Recognition of a Bacteroidales DUF2461 protein by a nanobody

The target is a DUF2461 domain-containing protein from Bacteroidales: MKEIIDFFTELAKHNEKTWFDAHKAEYKTVKAQFDAFALEFMKGVEEFDPRVQGLGVNDITYRIYRDLRFTLDKSPYKTWHGVYVCPKGKKSGMSGYYIHFEPATDTYFLCAGLYNPEKDVVKSIREEIMCNGDKVVEALSLCEDFQLPWDKALKKIPAGFSATDKYSDYYRLRSFEIYKPVKKRDVLKKDFLKNALADFRRTYEYNEILNRCYDYAND

The starting binder is a nanobody (VHH): DVQLVESGGGLVNPGGSLRLSCAASGRTFSNYTMGWFRQAPGKEREFVVAIDPGGDTYDAVSLEGRFTISRDNAKNTVYLQINSLRPEDTAVYYCASARGVFEFLISDGDAYAYWGQGTLVTVSS

Backbone model:
């Protein structure tokens, strides 16, 4: 991880085509190391989530290039990298497991669940909370160090759901991801991936509930 | 499967306006994030605007609000309103859709699962 973090740290200081071209051999080495990390992460997820199978590196990683024509920041390259392991690949819309590396802003985190799901999936999740809310909250209790996006929740209970229900506040959620910040020093440890996989294993029950809701909405 | 078909492209004068349409079939696309991308000859594809399932919109900062996305769920159609057209806006415009995309990826074409074949917009000099 150190070489990956160091490269993106220097890239953020020298985010220009001429610098990148001069350091392209270094980038290729760093990319190979990140891809190896991403595949090892994916194989670790396969051990506890049976929905995750048959994925390749392009299904779980992102390109380095930014869209130069659409930013006031003329920097041509992303200064962050991420790996997103979810069933059927990063574009599936299913609930999965994401690791983020952004050295320039000292931002590293683990994320599970569903970010900004489509309307029918949100409805399905709210109905699951209505019918089986105890099981949803139990799944979340296994990963309490991950936080729900309450700051972006609706101010009122949405139409069709009762404010008197036991878990009615959960109907206000518009997005169902859960976040856990991690420190740079922990990312630099040799056992970082092992520890991240242990954390993500605790999110499995929540991810599985969300994917059943996804399946129901797409039935 | 979602099938996307763009229309409304053509030849326009500088300073003019154009409205592109993207009709979706197979599924109600009101459940999806929808985006517009464009590709000028000899250049890489670039992000223009997007709208998420909640109705929040995201636009490329450099386009300075000249491009506005809207959605008509009853017609299963997304629109791109292009104002104050410039010769630099000449490109093939693509409609795309994504499911459950992170906000920081909304401008990244690698996040989009379904793509139309594109519609050509030419701005005369």

The site consists largely of target loops, which present Tyr62, Trp80, Tyr115 and Asn116 among charged residues such as Arg63, Lys78 and Glu118. The target's strands contribute Tyr98, His100 and Phe109, and its helices add Lys152, Tyr214 and Asn218.

All structures and outcomes described here are model predictions rather than experimental results. Numbering is sequential along each chain and follows no antibody convention. Each variant is made from, and compared with, the best binder so far, called the parent sequence.

(1) Asp52→Ser, in CDR2, is computed to be unfavorable. The aspartate rests against target Asn116 and hydrogen-bonds to it, whereas the serine variant cannot be placed reliably on the target. The shorter side chain may fail to reach Asn116. The parent sequence is kept.

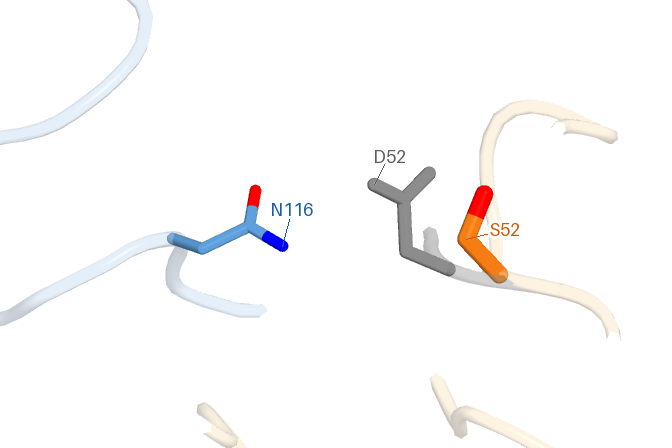
Asp52→Ser beside target Asn116, with the old side chain in gray, the new one in orange and the target residue in blue. In every panel, a dashed line is a polar contact in that particular model; the text follows the consensus of the predictions, so the two can differ.

(2) Arg27→Gln/Arg99→Lys, in CDR1 and CDR3, is disfavored by the calculation. Both arginines hydrogen-bond to target Asn218, and Arg99 also forms a salt bridge with target Glu118 and a hydrogen bond to target Tyr214. Lysine keeps the charge but lacks the branched guanidinium group that can serve several partners. With the variant's geometry uncertain, either mutation could be responsible, and neither is retained.

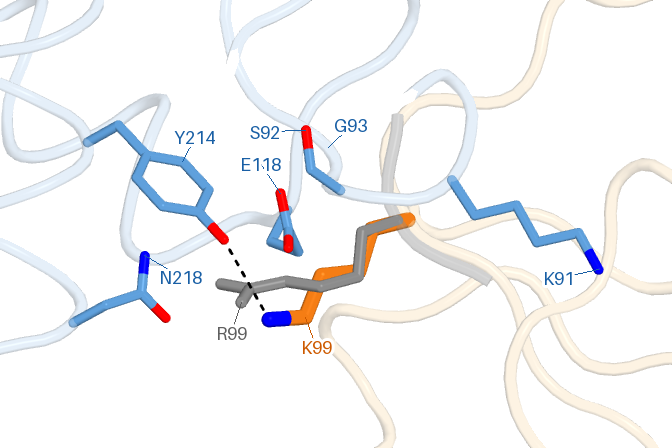
Arg99→Lys among target residues including Glu118, Tyr214 and Asn218.

(3) Phe102→Pro, in CDR3, is predicted to stabilize the complex. Phenylalanine lies against target Tyr84, Tyr98, Cys111 and Tyr115, of which proline keeps only Tyr115. Elsewhere, binder Val101 gains a backbone hydrogen bond to target Asn116 and binder Asp110 a salt bridge with target Lys78, although binder Glu103 loses its hydrogen bond to Tyr115. Proline may restrict the loop to a shape that compensates for the lost packing. This variant becomes the parent sequence.

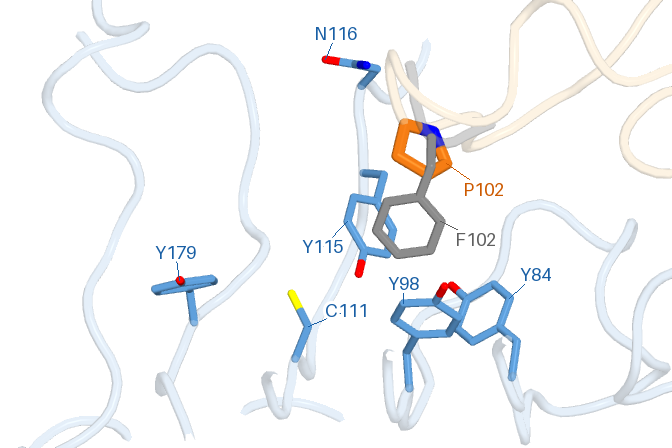
Phe102→Pro with target residues including Tyr84, Tyr98, Cys111 and Tyr115.

(4) The calculation favors Asp52→Asn, in CDR2. In the current parent the aspartate has no stable contact with the target. Asparagine only grazes target Asn116, while binder Glu103 gains a hydrogen bond to that residue. Together with the serine result, obtained in a different background, this suggests that the position suits a side chain of aspartate's size but needs no charge. Asn52 is carried forward.

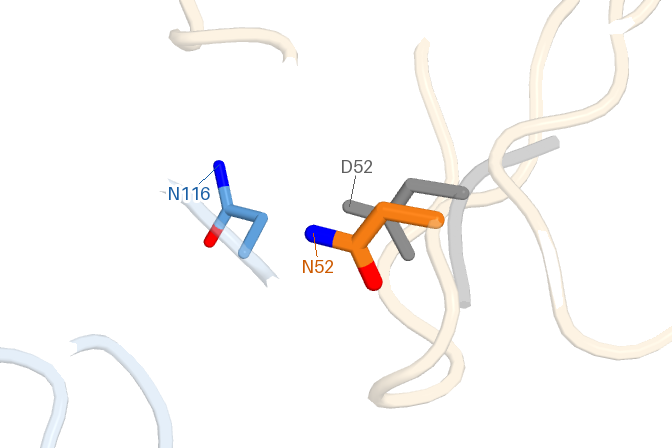
Asp52→Asn next to target Asn116.

(5) Asp56→Tyr/Asp110→Tyr, in CDR2 and CDR3, is computed to be strongly unfavorable. Binder Asp56 forms a salt bridge with target Arg174, and binder Asp110 engages target Arg63 through both a salt bridge and a hydrogen bond to its backbone. The variant yields no trustworthy model of the complex. Loss of the ion pairs is a plausible cause, though the cost cannot be divided between them. Both aspartates stay.

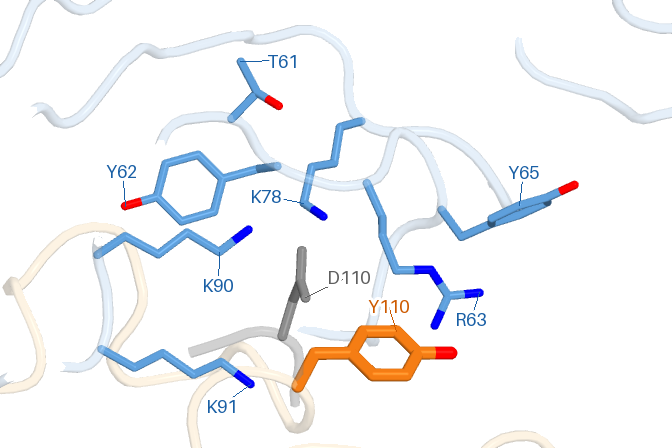
Asp110→Tyr with target residues including Tyr62, Arg63 and Lys78.

(6) Tyr32→Lys, in CDR1, is predicted to destabilize the complex. Tyrosine lies against target Glu118, but lysine makes only marginal contact and forms no salt bridge despite its complementary charge. The broad ring apparently offers more than a flexible cation does, and it is retained.

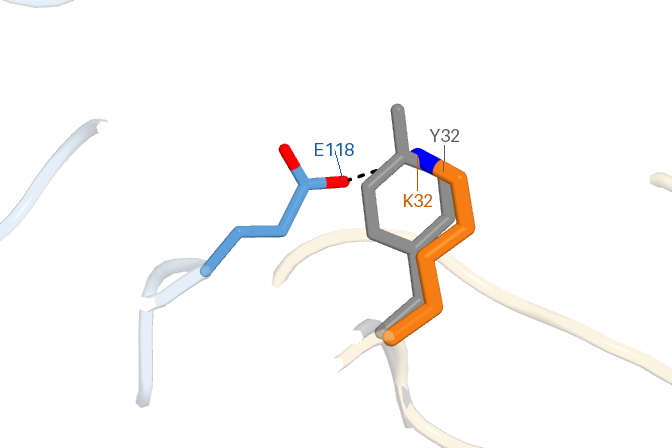
Tyr32→Lys beside target Glu118.

(7) Asp110→Lys, in CDR3, is heavily disfavored by the calculation. The mutation replaces the carboxylate paired with target Arg63 by a positive charge, and no reliable binding geometry emerges. Attraction probably gives way to repulsion in this basic part of the site. The parent sequence stands.

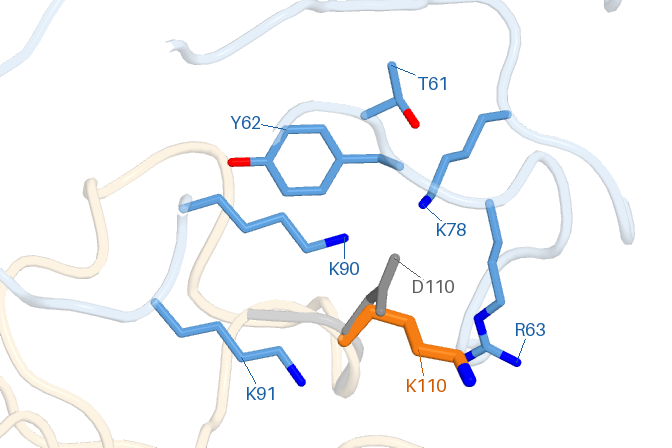
Asp110→Lys, superimposed on the parent's pose, with target residues including Arg63, Lys78, Lys90 and Lys91.

(8) Phe104→Pro, in CDR3, is computed to be unfavorable. Phenylalanine contacts target Tyr98, His100 and Phe109, and its backbone hydrogen-bonds to target Arg69. Proline preserves only the His100 contact, and the bond from binder Val101 to target Asn116 also disappears. The small ring seems unable to cover this aromatic surface, and the mutation is discarded.

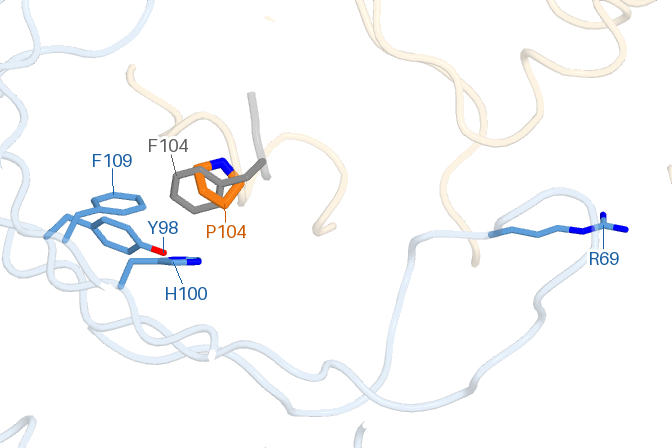
Phe104→Pro with target Arg69, Tyr98, His100 and Phe109.

(9) Arg99→Thr, in CDR3, is predicted to destabilize the complex substantially. The salt bridge with target Glu118 and the hydrogen bonds to target Tyr214 and Asn218 vanish, leaving threonine in faint contact with target Ser92, Gly93 and Glu118. Binder Arg27 now pairs with Glu118, evidently without making up the loss. Arginine's reach and multiple hydrogen-bond donors probably matter here, which would also fit the earlier variant containing Lys99. Arg99 remains.

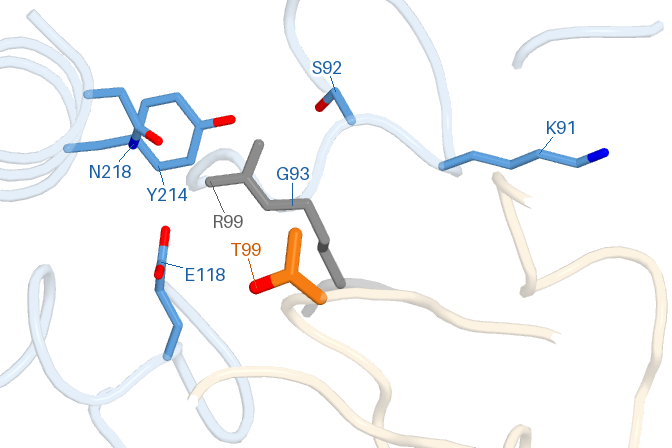
Arg99→Thr among target residues including Ser92, Gly93, Glu118, Tyr214 and Asn218.

(10) The calculation strongly disfavors Tyr112→Ile/Ala113→Val, in CDR3. In the parent, the alanine sits against target Lys91 and the tyrosine brushes it, while the variant's placement is uncertain. These modest contacts do not explain so large an effect. Adjacent β-branched residues might distort the loop, but neither is tested alone, and both are dropped.

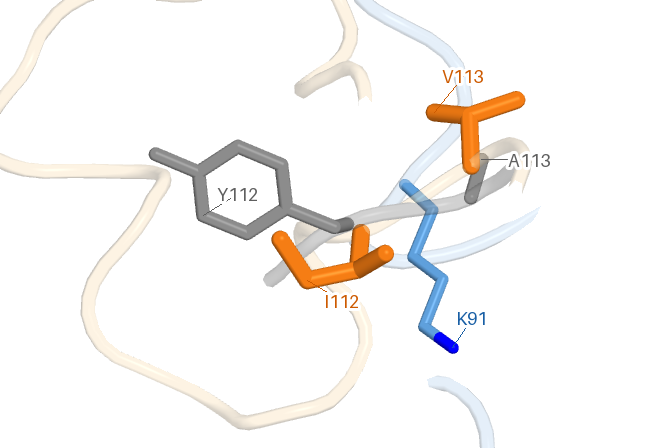
Tyr112→Ile/Ala113→Val, superimposed on the parent's pose, beside target Lys91.

(11) Gly109→Phe, in CDR3, is computed to be essentially neutral. Glycine's backbone hydrogen bond to target Asp67 gives way to packing against target Arg63. Binder Ser107 gains contact with target Phe70, while framework residues Phe37 and Arg45 lose their hold on Asp67, and Arg45 escapes the like charge of Arg63. Gains and losses appear to cancel, and the parent sequence is unchanged.

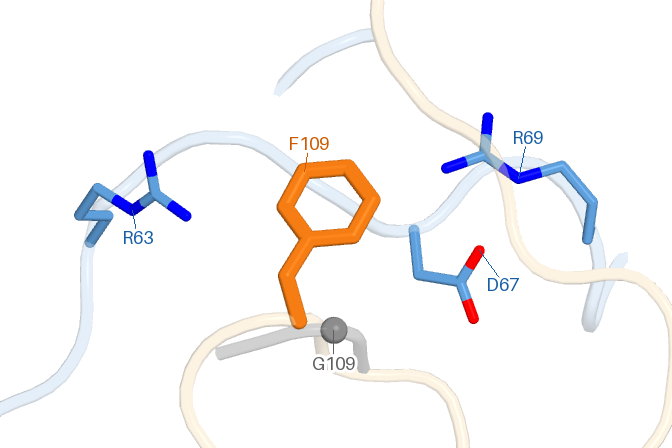
Gly109→Phe with target Arg63, Asp67 and Arg69.

(12) Tyr32→Asp/Phe104→Met, in CDR1 and CDR3, is predicted to destabilize the complex greatly. No dependable structure results, so any explanation rests on the parent. There, aspartate would bring a negative charge near target Glu118, and methionine would replace the ring that meets target Tyr98, His100 and Phe109. Either or both could be costly, and the variant is set aside.

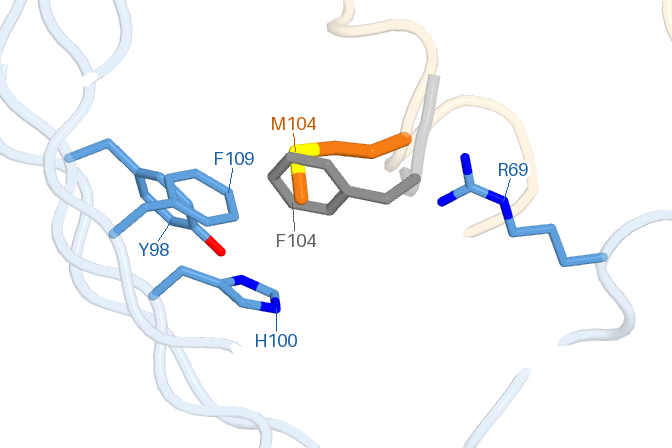
Phe104→Met with target Arg69, Tyr98, His100 and Phe109.

(13) Phe29→Ser/Glu103→Asp, in CDR1 and CDR3, is favored by the calculation. Binder position 29 makes no persistent target contact before or after. Aspartate at 103 preserves glutamate's hydrogen bond to target Asn116 and salt bridge with target Lys152, and binder Ser62 newly meets target Phe70. The contacts reveal little about the cause, and neither mutation can be credited alone. Both enter the parent sequence.

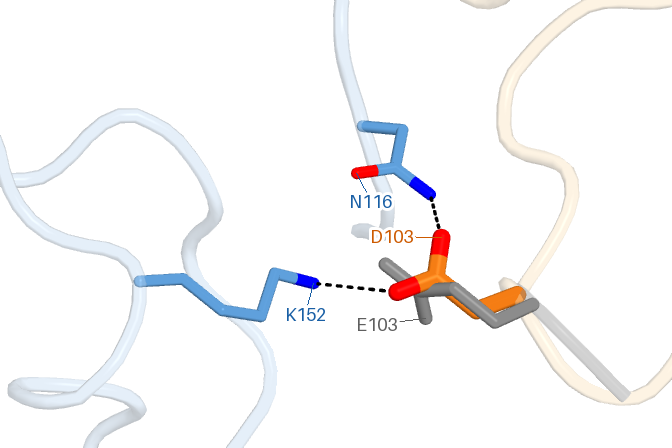
Glu103→Asp with target Asn116 and Lys152.

(14) Asp56→Glu/Phe104→Arg, in CDR2 and CDR3, is computed to be highly unfavorable. Glutamate loses the salt bridge with target Arg174 despite keeping the charge. Arginine gives up target Tyr98 and Phe109 for contacts with target Trp80 and His100 and a salt bridge with target Glu102. Binder Phe47 also loses its backbone hydrogen bond with target Leu68. The new interactions apparently fail to repay these losses, though each mutation's share is unknown. Neither is adopted.

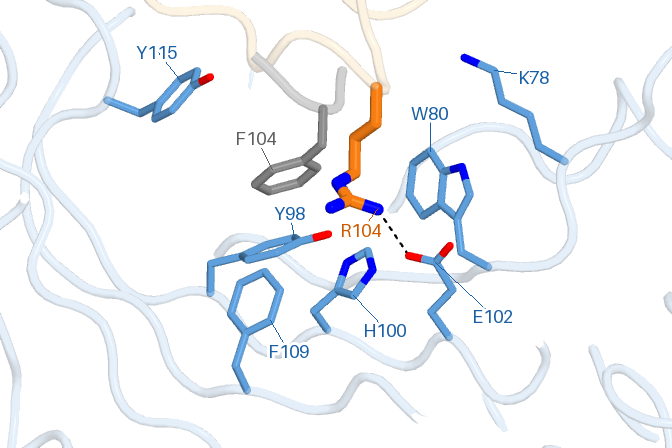
Phe104→Arg among target residues including Trp80, Tyr98, His100, Glu102 and Phe109.

The best design overall carries Phe29→Ser/Asp52→Asn/Phe102→Pro/Glu103→Asp. The calculation strongly favors it over the starting nanobody and models its interface with confidence.

Its sequence is: DVQLVESGGGLVNPGGSLRLSCAASGRTSSNYTMGWFRQAPGKEREFVVAINPGGDTYDAVSLEGRFTISRDNAKNTVYLQINSLRPEDTAVYYCASARGVPDFLISDGDAYAYWGQGTLVTVSS

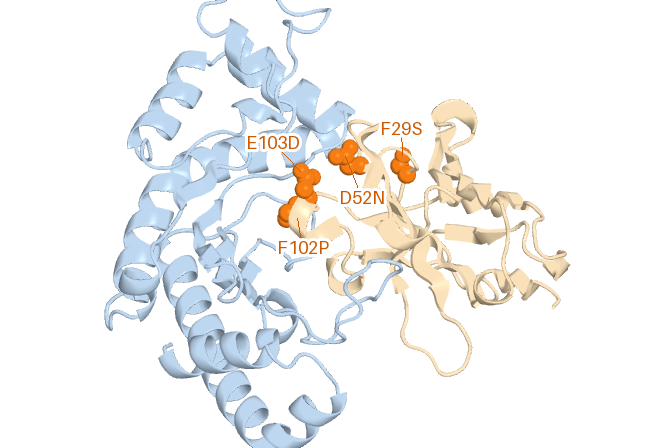
The final complex, with the target in pale blue, the binder in pale orange and the side chains that differ from the start as orange spheres.

The predictions favor a binder whose CDR3 matches the target's charged and aromatic patches. Single mutations support arginine at binder position 99 for target Glu118, Tyr214 and Asn218, aspartate at 110 for target Arg63 and Lys78, and phenylalanine at 104 for target Tyr98 and Phe109. They also favor proline at 102 and, outside CDR3, tyrosine at 32 and asparagine at 52.

Other features appear in the final model without an isolated test. Binder Asp56 and Asp103 pair with target Arg174 and Lys152, respectively, and binder Leu105 lies against target Tyr62 and Trp80. Binder framework positions 37, 45 to 47 and 62 meet the target loop running from Asp67 to Thr71.

The predictions argue against a positive charge at binder position 110, a short neutral side chain at 99, serine at 52, and loss of the rings at 32 and 104. They also caution against assuming that a mutation is harmless because it conserves charge, or helpful because it adds a salt bridge.